Shaping a minibinder for a winged helix-turn-helix domain

The site on this winged helix-turn-helix domain-containing protein, from Candidatus Manganitrophus noduliformans, mixes oily side chains with acidic ones. A binder must cover the first without stranding the second away from water or a polar partner. All structures and outcomes here are computed predictions that no experiment has verified.

The target sequence: MWKCQRLARFLIDLCSETGEPVGNNVRLQFKVTHQELANLIGSIRETVTSILSDFRRQGLIQQSQRFITILDLERFTLVANHGADMGR

The starting binder, of 92 residues: NPIPHFSLKRLFLFYLTVNSILEGDNEAVEDVLKSVTEEDKKLFREVNKLFQKMLKAAGKQDAKKLEKYQKKISEFLSKHPDILQKLQKAIQ

In silico complex, binder last:
């Protein structure tokens, strides 16, 4: 549960420092592996892979060749904050 | 002179930048690559070993080793301001 909040928060923080606007989205400008993300949030690679898959299914991120793009920063921030209202 | 203390997030960005420079296949570092020498690459490979230890310590949640390697990396970069400047330019 809080692994997905921690991962969302970390991705938001990285994109705030080095994200590139791509239309209405924000892309992390550097490639990142699932293992690297796992190390940083204190998890294992398989868990990170599952969480990122869930984020993709929800339309929160997309991934191409290890580049991660946040598709809906407002919704993704609610995931990171845990208690945020998912309403409108 | 005090050695600058870089946050884990900042050091991770430096790590991703070092990997991009060494792999040579990332648009974000194309301009910086024009100025990277073979001596620079040797230094990047050296600091990359410290980054790997830092990431391993973070993954094991070993706070003592994490702090140790954060300090070692910060010291290394302070001694090599040319490569630090190149890393900072690439992130912007």
């Amino acid at each position: 549960m809080w692994k997905c909040q921690r991962l969302a928060r970390f991705l938001i923080d990285l994109c705030s420092e080095t994200g590139e606007p791509v239309g209405n989205n924000v892309r992390l400008q550097f490639k990142v592996t699932h293992q690297e993300l796992a190390n940083l949030i204190g998890s294992i690679r398989e868990t990170v892979t599952s969480i990122l898959s869930d984020f993709r299914r929800q339309g929160l991120i997309q991934q191409s060749q290890r580049f991660i793009t946040i598709l809906d920063l407002e919704r993704f921030t609610l995931v990171a904050n845990h208690g945020a209202d998912m309403g409108r | 002179n005090p050695i600058p203390h870089f946050s884990l997030k900042r050091l991770f960005l430096f790590y991703l930048t070092v990997n991009s420079i060494l792999e040579g296949d990332n648009e974000a570092v194309e301009d910086v690559l024009k100025s990277v020498t073979e001596e620079d690459k040797k230094l990047f490979r050296e600091v990359n070993k410290l980054f790997q230890k830092m990431l391993k310590a973070a993954g094991k949640q070993d706070a003592k080793k994490l702090e140790k390697y954060q300090k070692k990396i910060s010291e290394f970069l302070s001694k090599h301001p040319d490569i630090l400047q190149k890393l900072q330019k690439a992130i912007q």

The binder's first helix lies against the target's Phe10, Leu14, Phe30, Val32 and Leu40, with target Asp13, Glu17 and Glu36 alongside. Each round makes one or more swaps in the reference, the best binder so far, and compares the result with it.

How would Phe12Val change the binder's engagement with the target? It is predicted to weaken it. In the first helix, the Phe12 ring reaches target Phe10, Leu14, Val32, Glu36 and Leu40. Valine keeps only Phe10 and Leu40, and binder Leu8 also loses target Leu40. The shorter side chain probably leaves this patch underfilled in the starting design.

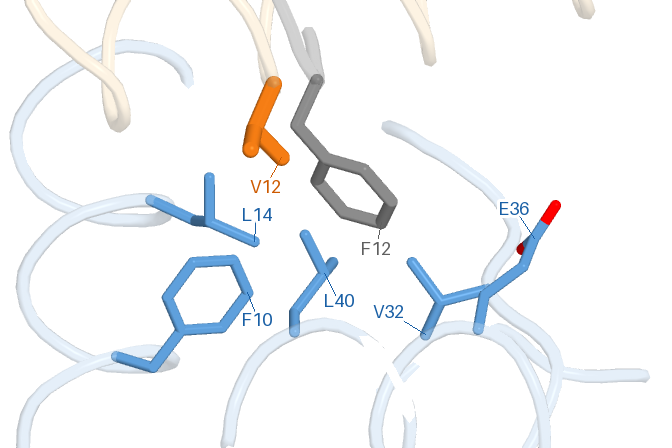
Phe12Val by target Phe10, Leu14, Val32, Glu36 and Leu40, with the old side chain gray, the new one orange and target residues blue. Throughout, dashed lines are the polar contacts of just the one model drawn; the discussion ignores those that don't recur across predictions.

If we introduce Leu8Tyr/Phe12Leu/Leu16Ile, should we expect the binder to improve? No, expect a steep decline. These first-helix positions normally cover much of the oily surface, from target Leu40 to Phe30. The variant cannot be placed on the target with confidence, so its contacts are unknown and no single swap can be blamed.

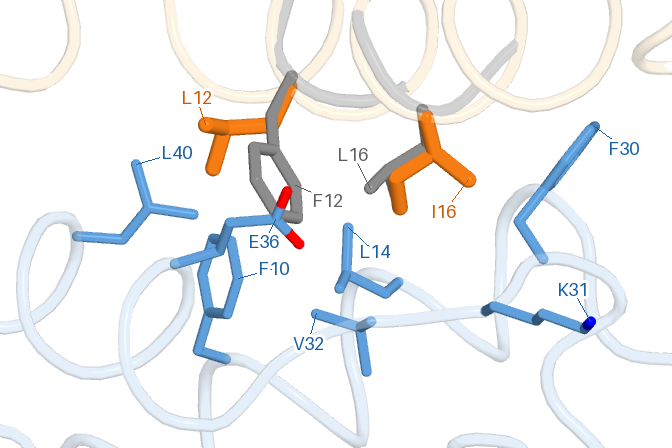
Phe12Leu and Leu16Ile overlaid on the earlier design's pose, near target Phe10, Leu14, Phe30, Val32 and Leu40.

Is the Glu23Val/Gln61Asp/Ala90Gly variant predicted to bind worse than the reference? Yes, worse. Binder Glu23 and Gln61 only graze target Arg66 and Gly42, respectively, and their replacements make no lasting contact. In the fifth helix, position 90 brushes target Phe30 either way. Such faint contacts explain little, though glycine generally destabilizes helices.

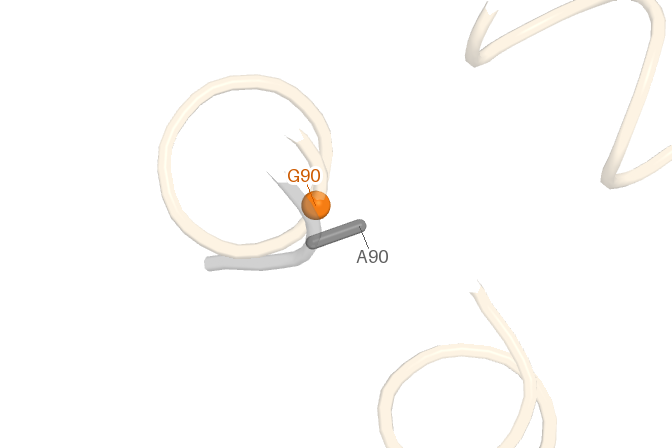
Ala90Gly, with no target residue near enough to be drawn.

What would Phe12Leu/Tyr15Arg/Gly59Tyr do to engagement? It is predicted to weaken it greatly. Leu12 loses the ring's reach to target Val32 and Glu36. Arg15 replaces tyrosine's hydrogen bond and packing at target Glu36 with a salt bridge. In the third helix, Tyr59 keeps the backbone hydrogen bond to target Asn39 and adds packing there. The new contacts evidently do not compensate, but the source of the harm is unclear.

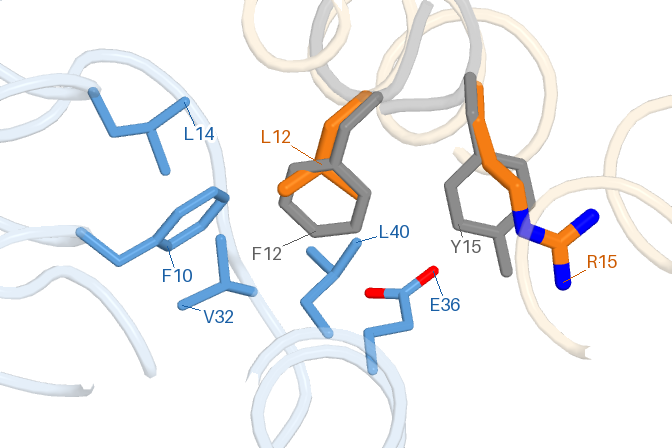
Phe12Leu and Tyr15Arg beside target Phe10, Leu14, Val32, Glu36 and Leu40.

Should we expect Lys9Arg/Ala28Ile/Leu55Phe to improve the binder? No, expect a decline. In the first helix, Arg9 keeps lysine's salt bridge to target Asp13 and adds another to Glu17. Ile28, in a loop, extends its packing from target Phe30 to Gln29, while third-helix Phe55 rests on target Leu40 as leucine does. The interface looks richer, so the contacts do not account for the result.

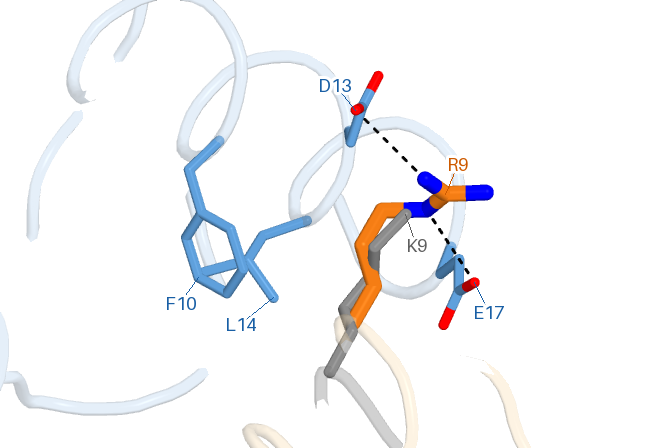
Lys9Arg with target Phe10, Asp13, Leu14 and Glu17.

Does Asp25Asn/Val29Glu/Ala90Phe give worse predicted binding than the reference? Yes, it does. Loop position 25 stays in faint contact with target Lys31, and Glu29 gives up valine's light touch on target Phe30. Phe90 now packs against that ring, but binder Ala28 no longer does. A charge beside the aromatic ring may be unwelcome, though this round cannot isolate it.

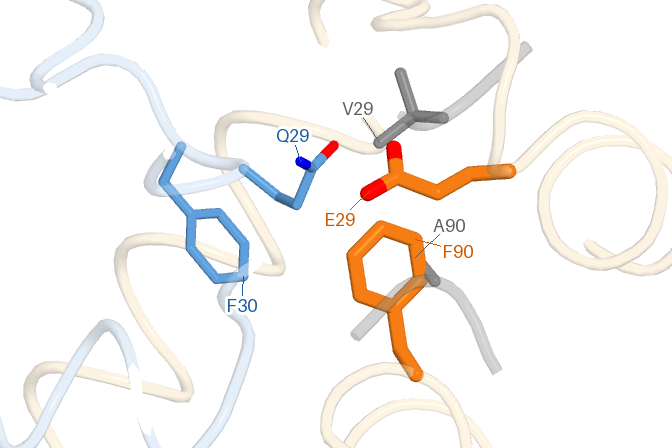
Ala90Phe and Val29Glu near target Gln29 and Phe30.

How would Lys9Ala change engagement? It is predicted to strengthen it, and this variant becomes the reference. The salt bridge to target Asp13 goes, but alanine still packs there and also meets target Leu14. Binder Ser7 gains a hydrogen bond to target Glu17, Arg10 packs on that glutamate, and Leu8 reaches target Phe10. Meanwhile binder Tyr15 loses target Glu36, and Thr17 loosens from target Phe30. Exposed salt bridges are often worth little, and the small side chain may let this end of the helix settle closer.

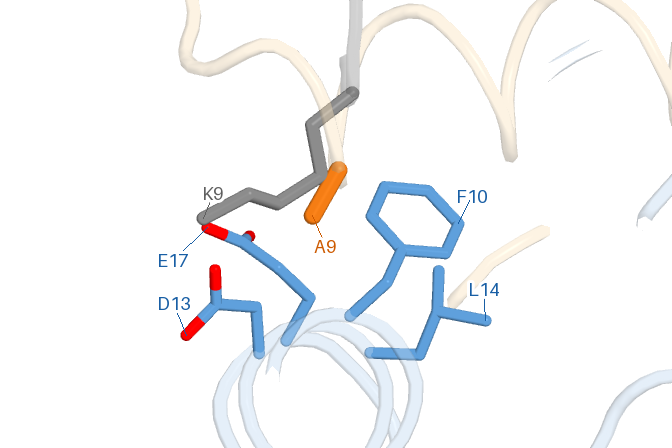
Lys9Ala with target Phe10, Asp13, Leu14 and Glu17.

If we introduce Leu13Val, should we expect improvement? No, expect a decline. From the middle of the first helix, leucine spans target Leu14, Glu17, Thr18 and Phe30, whereas valine reaches only Thr18. Binder Ala9 also loses target Leu14, although Tyr15 regains its hydrogen bond to target Glu36. With these neighbours, valine seems too short to cover the surface.

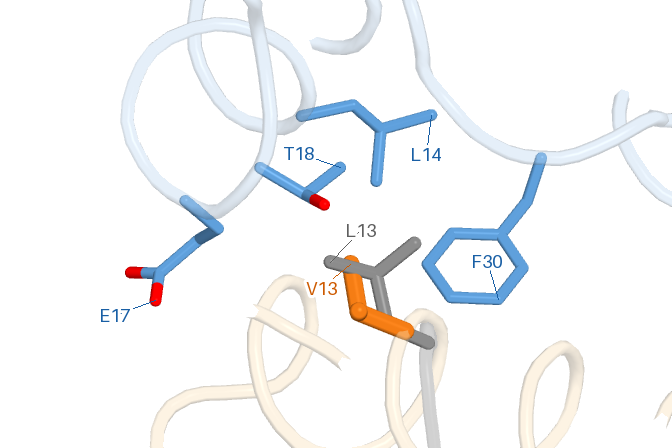
Leu13Val facing target Leu14, Glu17, Thr18 and Phe30.

Is the Tyr15Phe variant predicted to bind worse than the reference? No, they are comparable. Tyr15 has no persistent target contact in this reference, and neither does phenylalanine, so the hydroxyl probably has little to contribute. Binder Ile91 loses a backbone hydrogen bond to target Thr18 without evident cost. The reference keeps tyrosine.

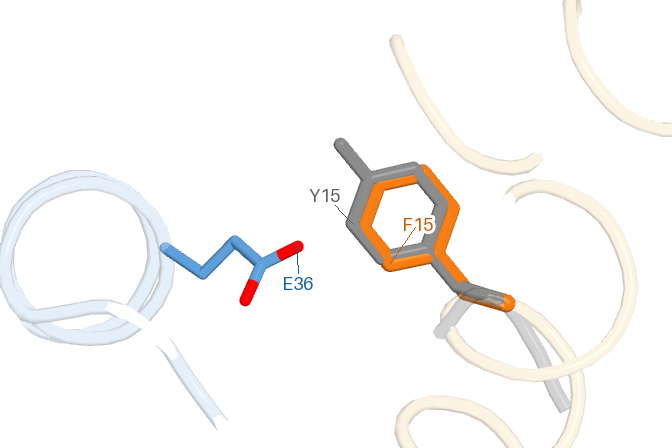
Tyr15Phe and target Glu36.

How would Leu8Phe/Leu55Ala/Ile91Phe alter engagement? It is predicted to weaken it sharply. Phe8 covers target Phe10 and Leu40 just as leucine does, and Ala55 loses a glancing contact with Leu40. In the fifth helix, Phe91 stays on target Phe30 but lacks the backbone hydrogen bond to Thr18. These modest changes hardly explain so large a drop; disturbed packing within the binder is one possibility.

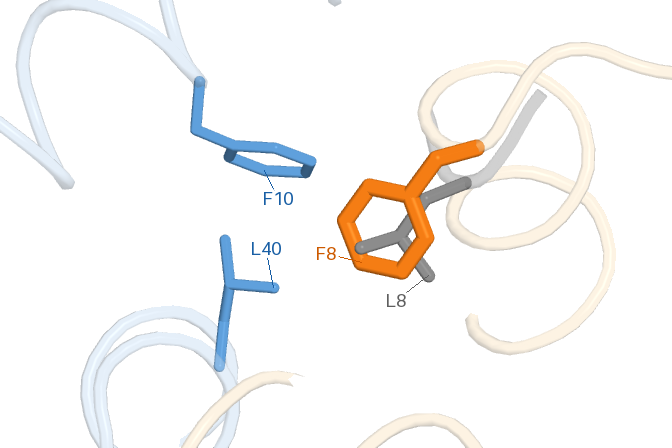
Leu8Phe against target Phe10 and Leu40.

With Leu13Val/Thr17Ala/Asn19Arg, should we expect a better binder? Yes, improvement is expected, and all three first-helix swaps enter the reference. Val13 keeps target Glu17 and Thr18 but gives up Leu14 and Phe30. Ala17 packs on target Phe30, which threonine only skims, and binder Ser20 joins it. Where Asn19 hardly reaches target Glu36, arginine forms a salt bridge with it and a hydrogen bond to the backbone of target Lys31, despite the like charge of target Arg66 nearby. Binder Tyr15 also regains target Glu36, while Ser7 loses target Glu17. Since Leu13Val alone is unfavorable, the gain probably comes from one or both of its companions, or from their combined fit.

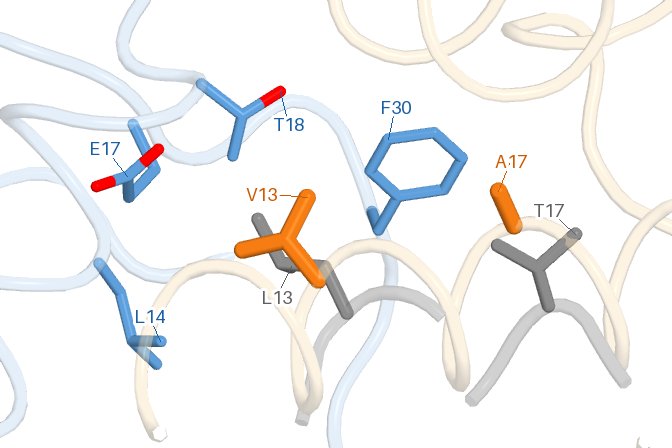
Leu13Val and Thr17Ala by target Leu14, Glu17, Thr18 and Phe30.

Is Phe12Val predicted to bind worse than this new reference? No, they are comparable, and Phe12 stays. Valine loses target Glu36, and binder Leu8 again slips off target Leu40. Unlike in the first round, however, Val12 holds target Leu14 along with Phe10 and Leu40, and binder Val13 reaches Leu14 too. Keeping that leucine covered may be why the same swap is now tolerated.

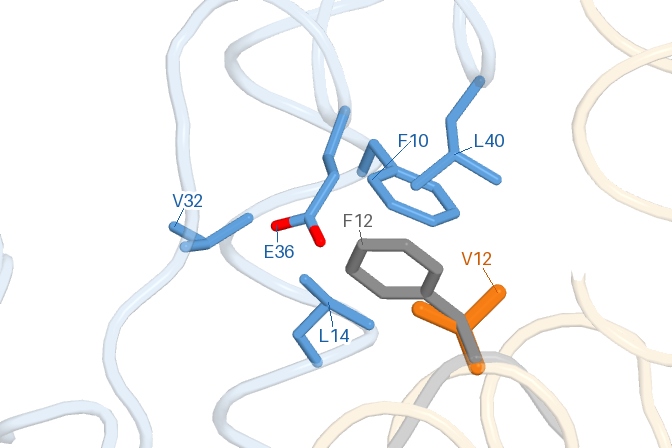
Phe12Val among target Phe10, Leu14, Val32, Glu36 and Leu40.

What would Leu16Met/Ala17Thr/Leu55Ile do to engagement? It is predicted to weaken it considerably. Met16 retains leucine's contacts with target Phe30 and Val32, Thr17 stays on Phe30, and Ile55 shifts from target Leu40 to Asn39. Binder Val29 loses target Phe30, and Gln92 loses its backbone hydrogen bond to target Gln29. The fit around Phe30 may be disturbed, but the swaps cannot be judged separately.

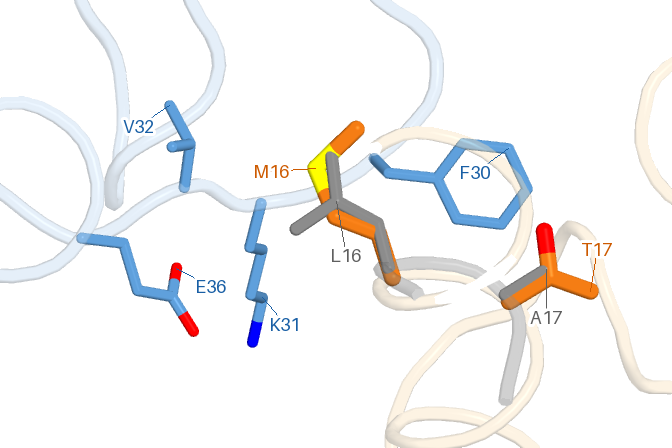
Leu16Met and Ala17Thr near target Phe30, Lys31, Val32 and Glu36.

If we introduce Ala17Leu, should we expect the binder to improve? No, expect a decline. Leucine packs on target Phe30 as alanine does, but binder Ser20 and Val29 lose that ring, and Ile91 loses its backbone hydrogen bond to target Thr18. The extra bulk probably holds the surrounding residues away from the target.

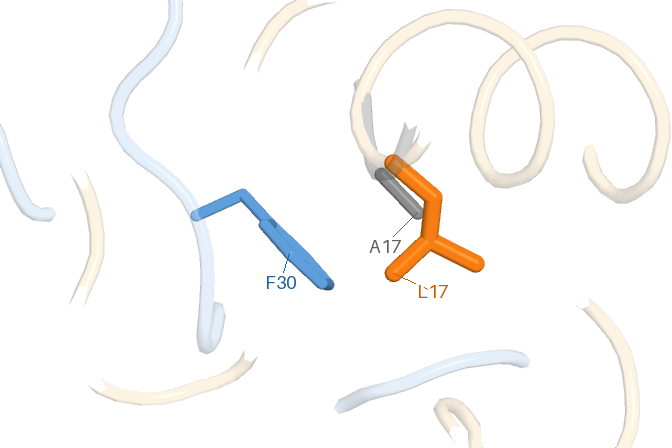
Ala17Leu against target Phe30.

Does Phe12Val/Tyr15Phe/Gln70Lys give worse predicted binding than the reference? No, about the same, so the reference stands. Val12 repeats its latest pattern, keeping target Phe10, Leu14 and Leu40. Phe15 still packs on target Glu36 but cannot hydrogen bond to it, which suggests that the bond is dispensable. Position 70, in the fourth helix, has no stable target contact before or after.

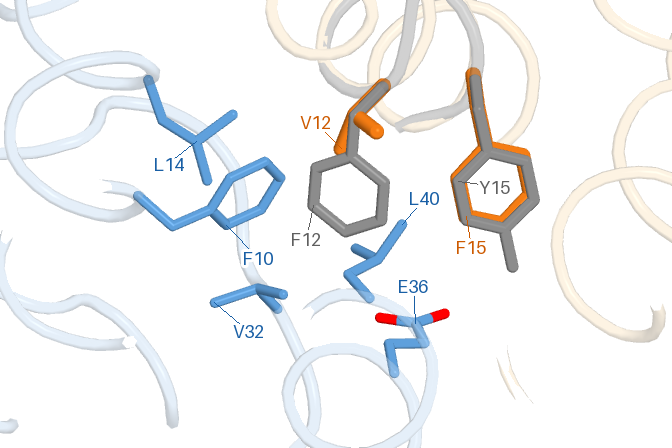
Phe12Val and Tyr15Phe with target Phe10, Leu14, Val32, Glu36 and Leu40.

How would Ala58Ile/Ala90Phe/Ile91Trp change engagement? It is predicted to weaken it severely. Third-helix Ile58 gains packing on target Leu40, and Phe90 takes up target Phe30 and a backbone hydrogen bond to Thr18. But Trp91 merely grazes target Glu17, giving up isoleucine's hold on Thr18, Gln29 and Phe30. Binder Leu8 loses target Leu40, and Val29 loses target Phe30. The larger side chains seem to displace existing contacts, though no single one can be blamed.

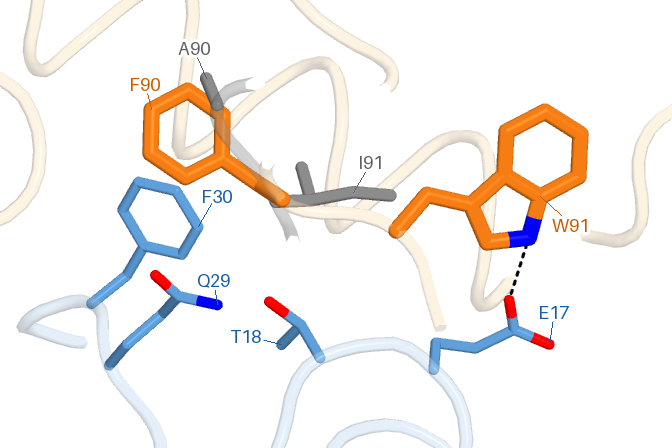
Ala90Phe and Ile91Trp near target Glu17, Thr18, Gln29 and Phe30.

The best design overall carries Lys9Ala/Leu13Val/Thr17Ala/Asn19Arg. It is predicted to bind far better than the start, with a confidently modelled interface.

Its sequence: NPIPHFSLARLFVFYLAVRSILEGDNEAVEDVLKSVTEEDKKLFREVNKLFQKMLKAAGKQDAKKLEKYQKKISEFLSKHPDILQKLQKAIQ

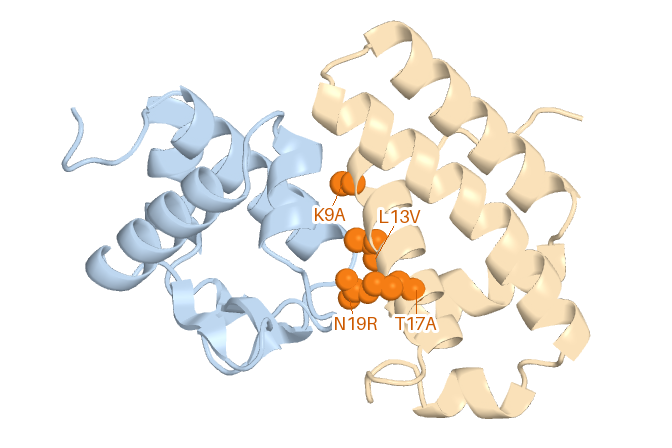
The final complex, with the target pale blue, the binder pale orange and the side chains that differ from the start as orange spheres.

What does this target want from a binder? The predictions favor a closely seated first helix, with nonpolar side chains at binder positions 8, 12 and 16 covering target Phe10, Leu14, Val32, Leu40 and Phe30. Phenylalanine serves at 12, and valine matches it only in the later setting. Binder Leu55 and the Gly59 backbone meet target Leu40 and Asn39, while Ala28, Val29 and Ile91 help surround target Phe30.

The predictions also favor alanine over lysine at binder position 9 and over leucine at 17. Valine at 13 is supported only alongside Ala17 and Arg19, the arginine pairing with target Glu36 and the Lys31 backbone. At binder position 15, either tyrosine or phenylalanine does as well. They argue against shortening position 13 on its own, crowding target Phe30, or assuming that another salt bridge or a larger side chain will help.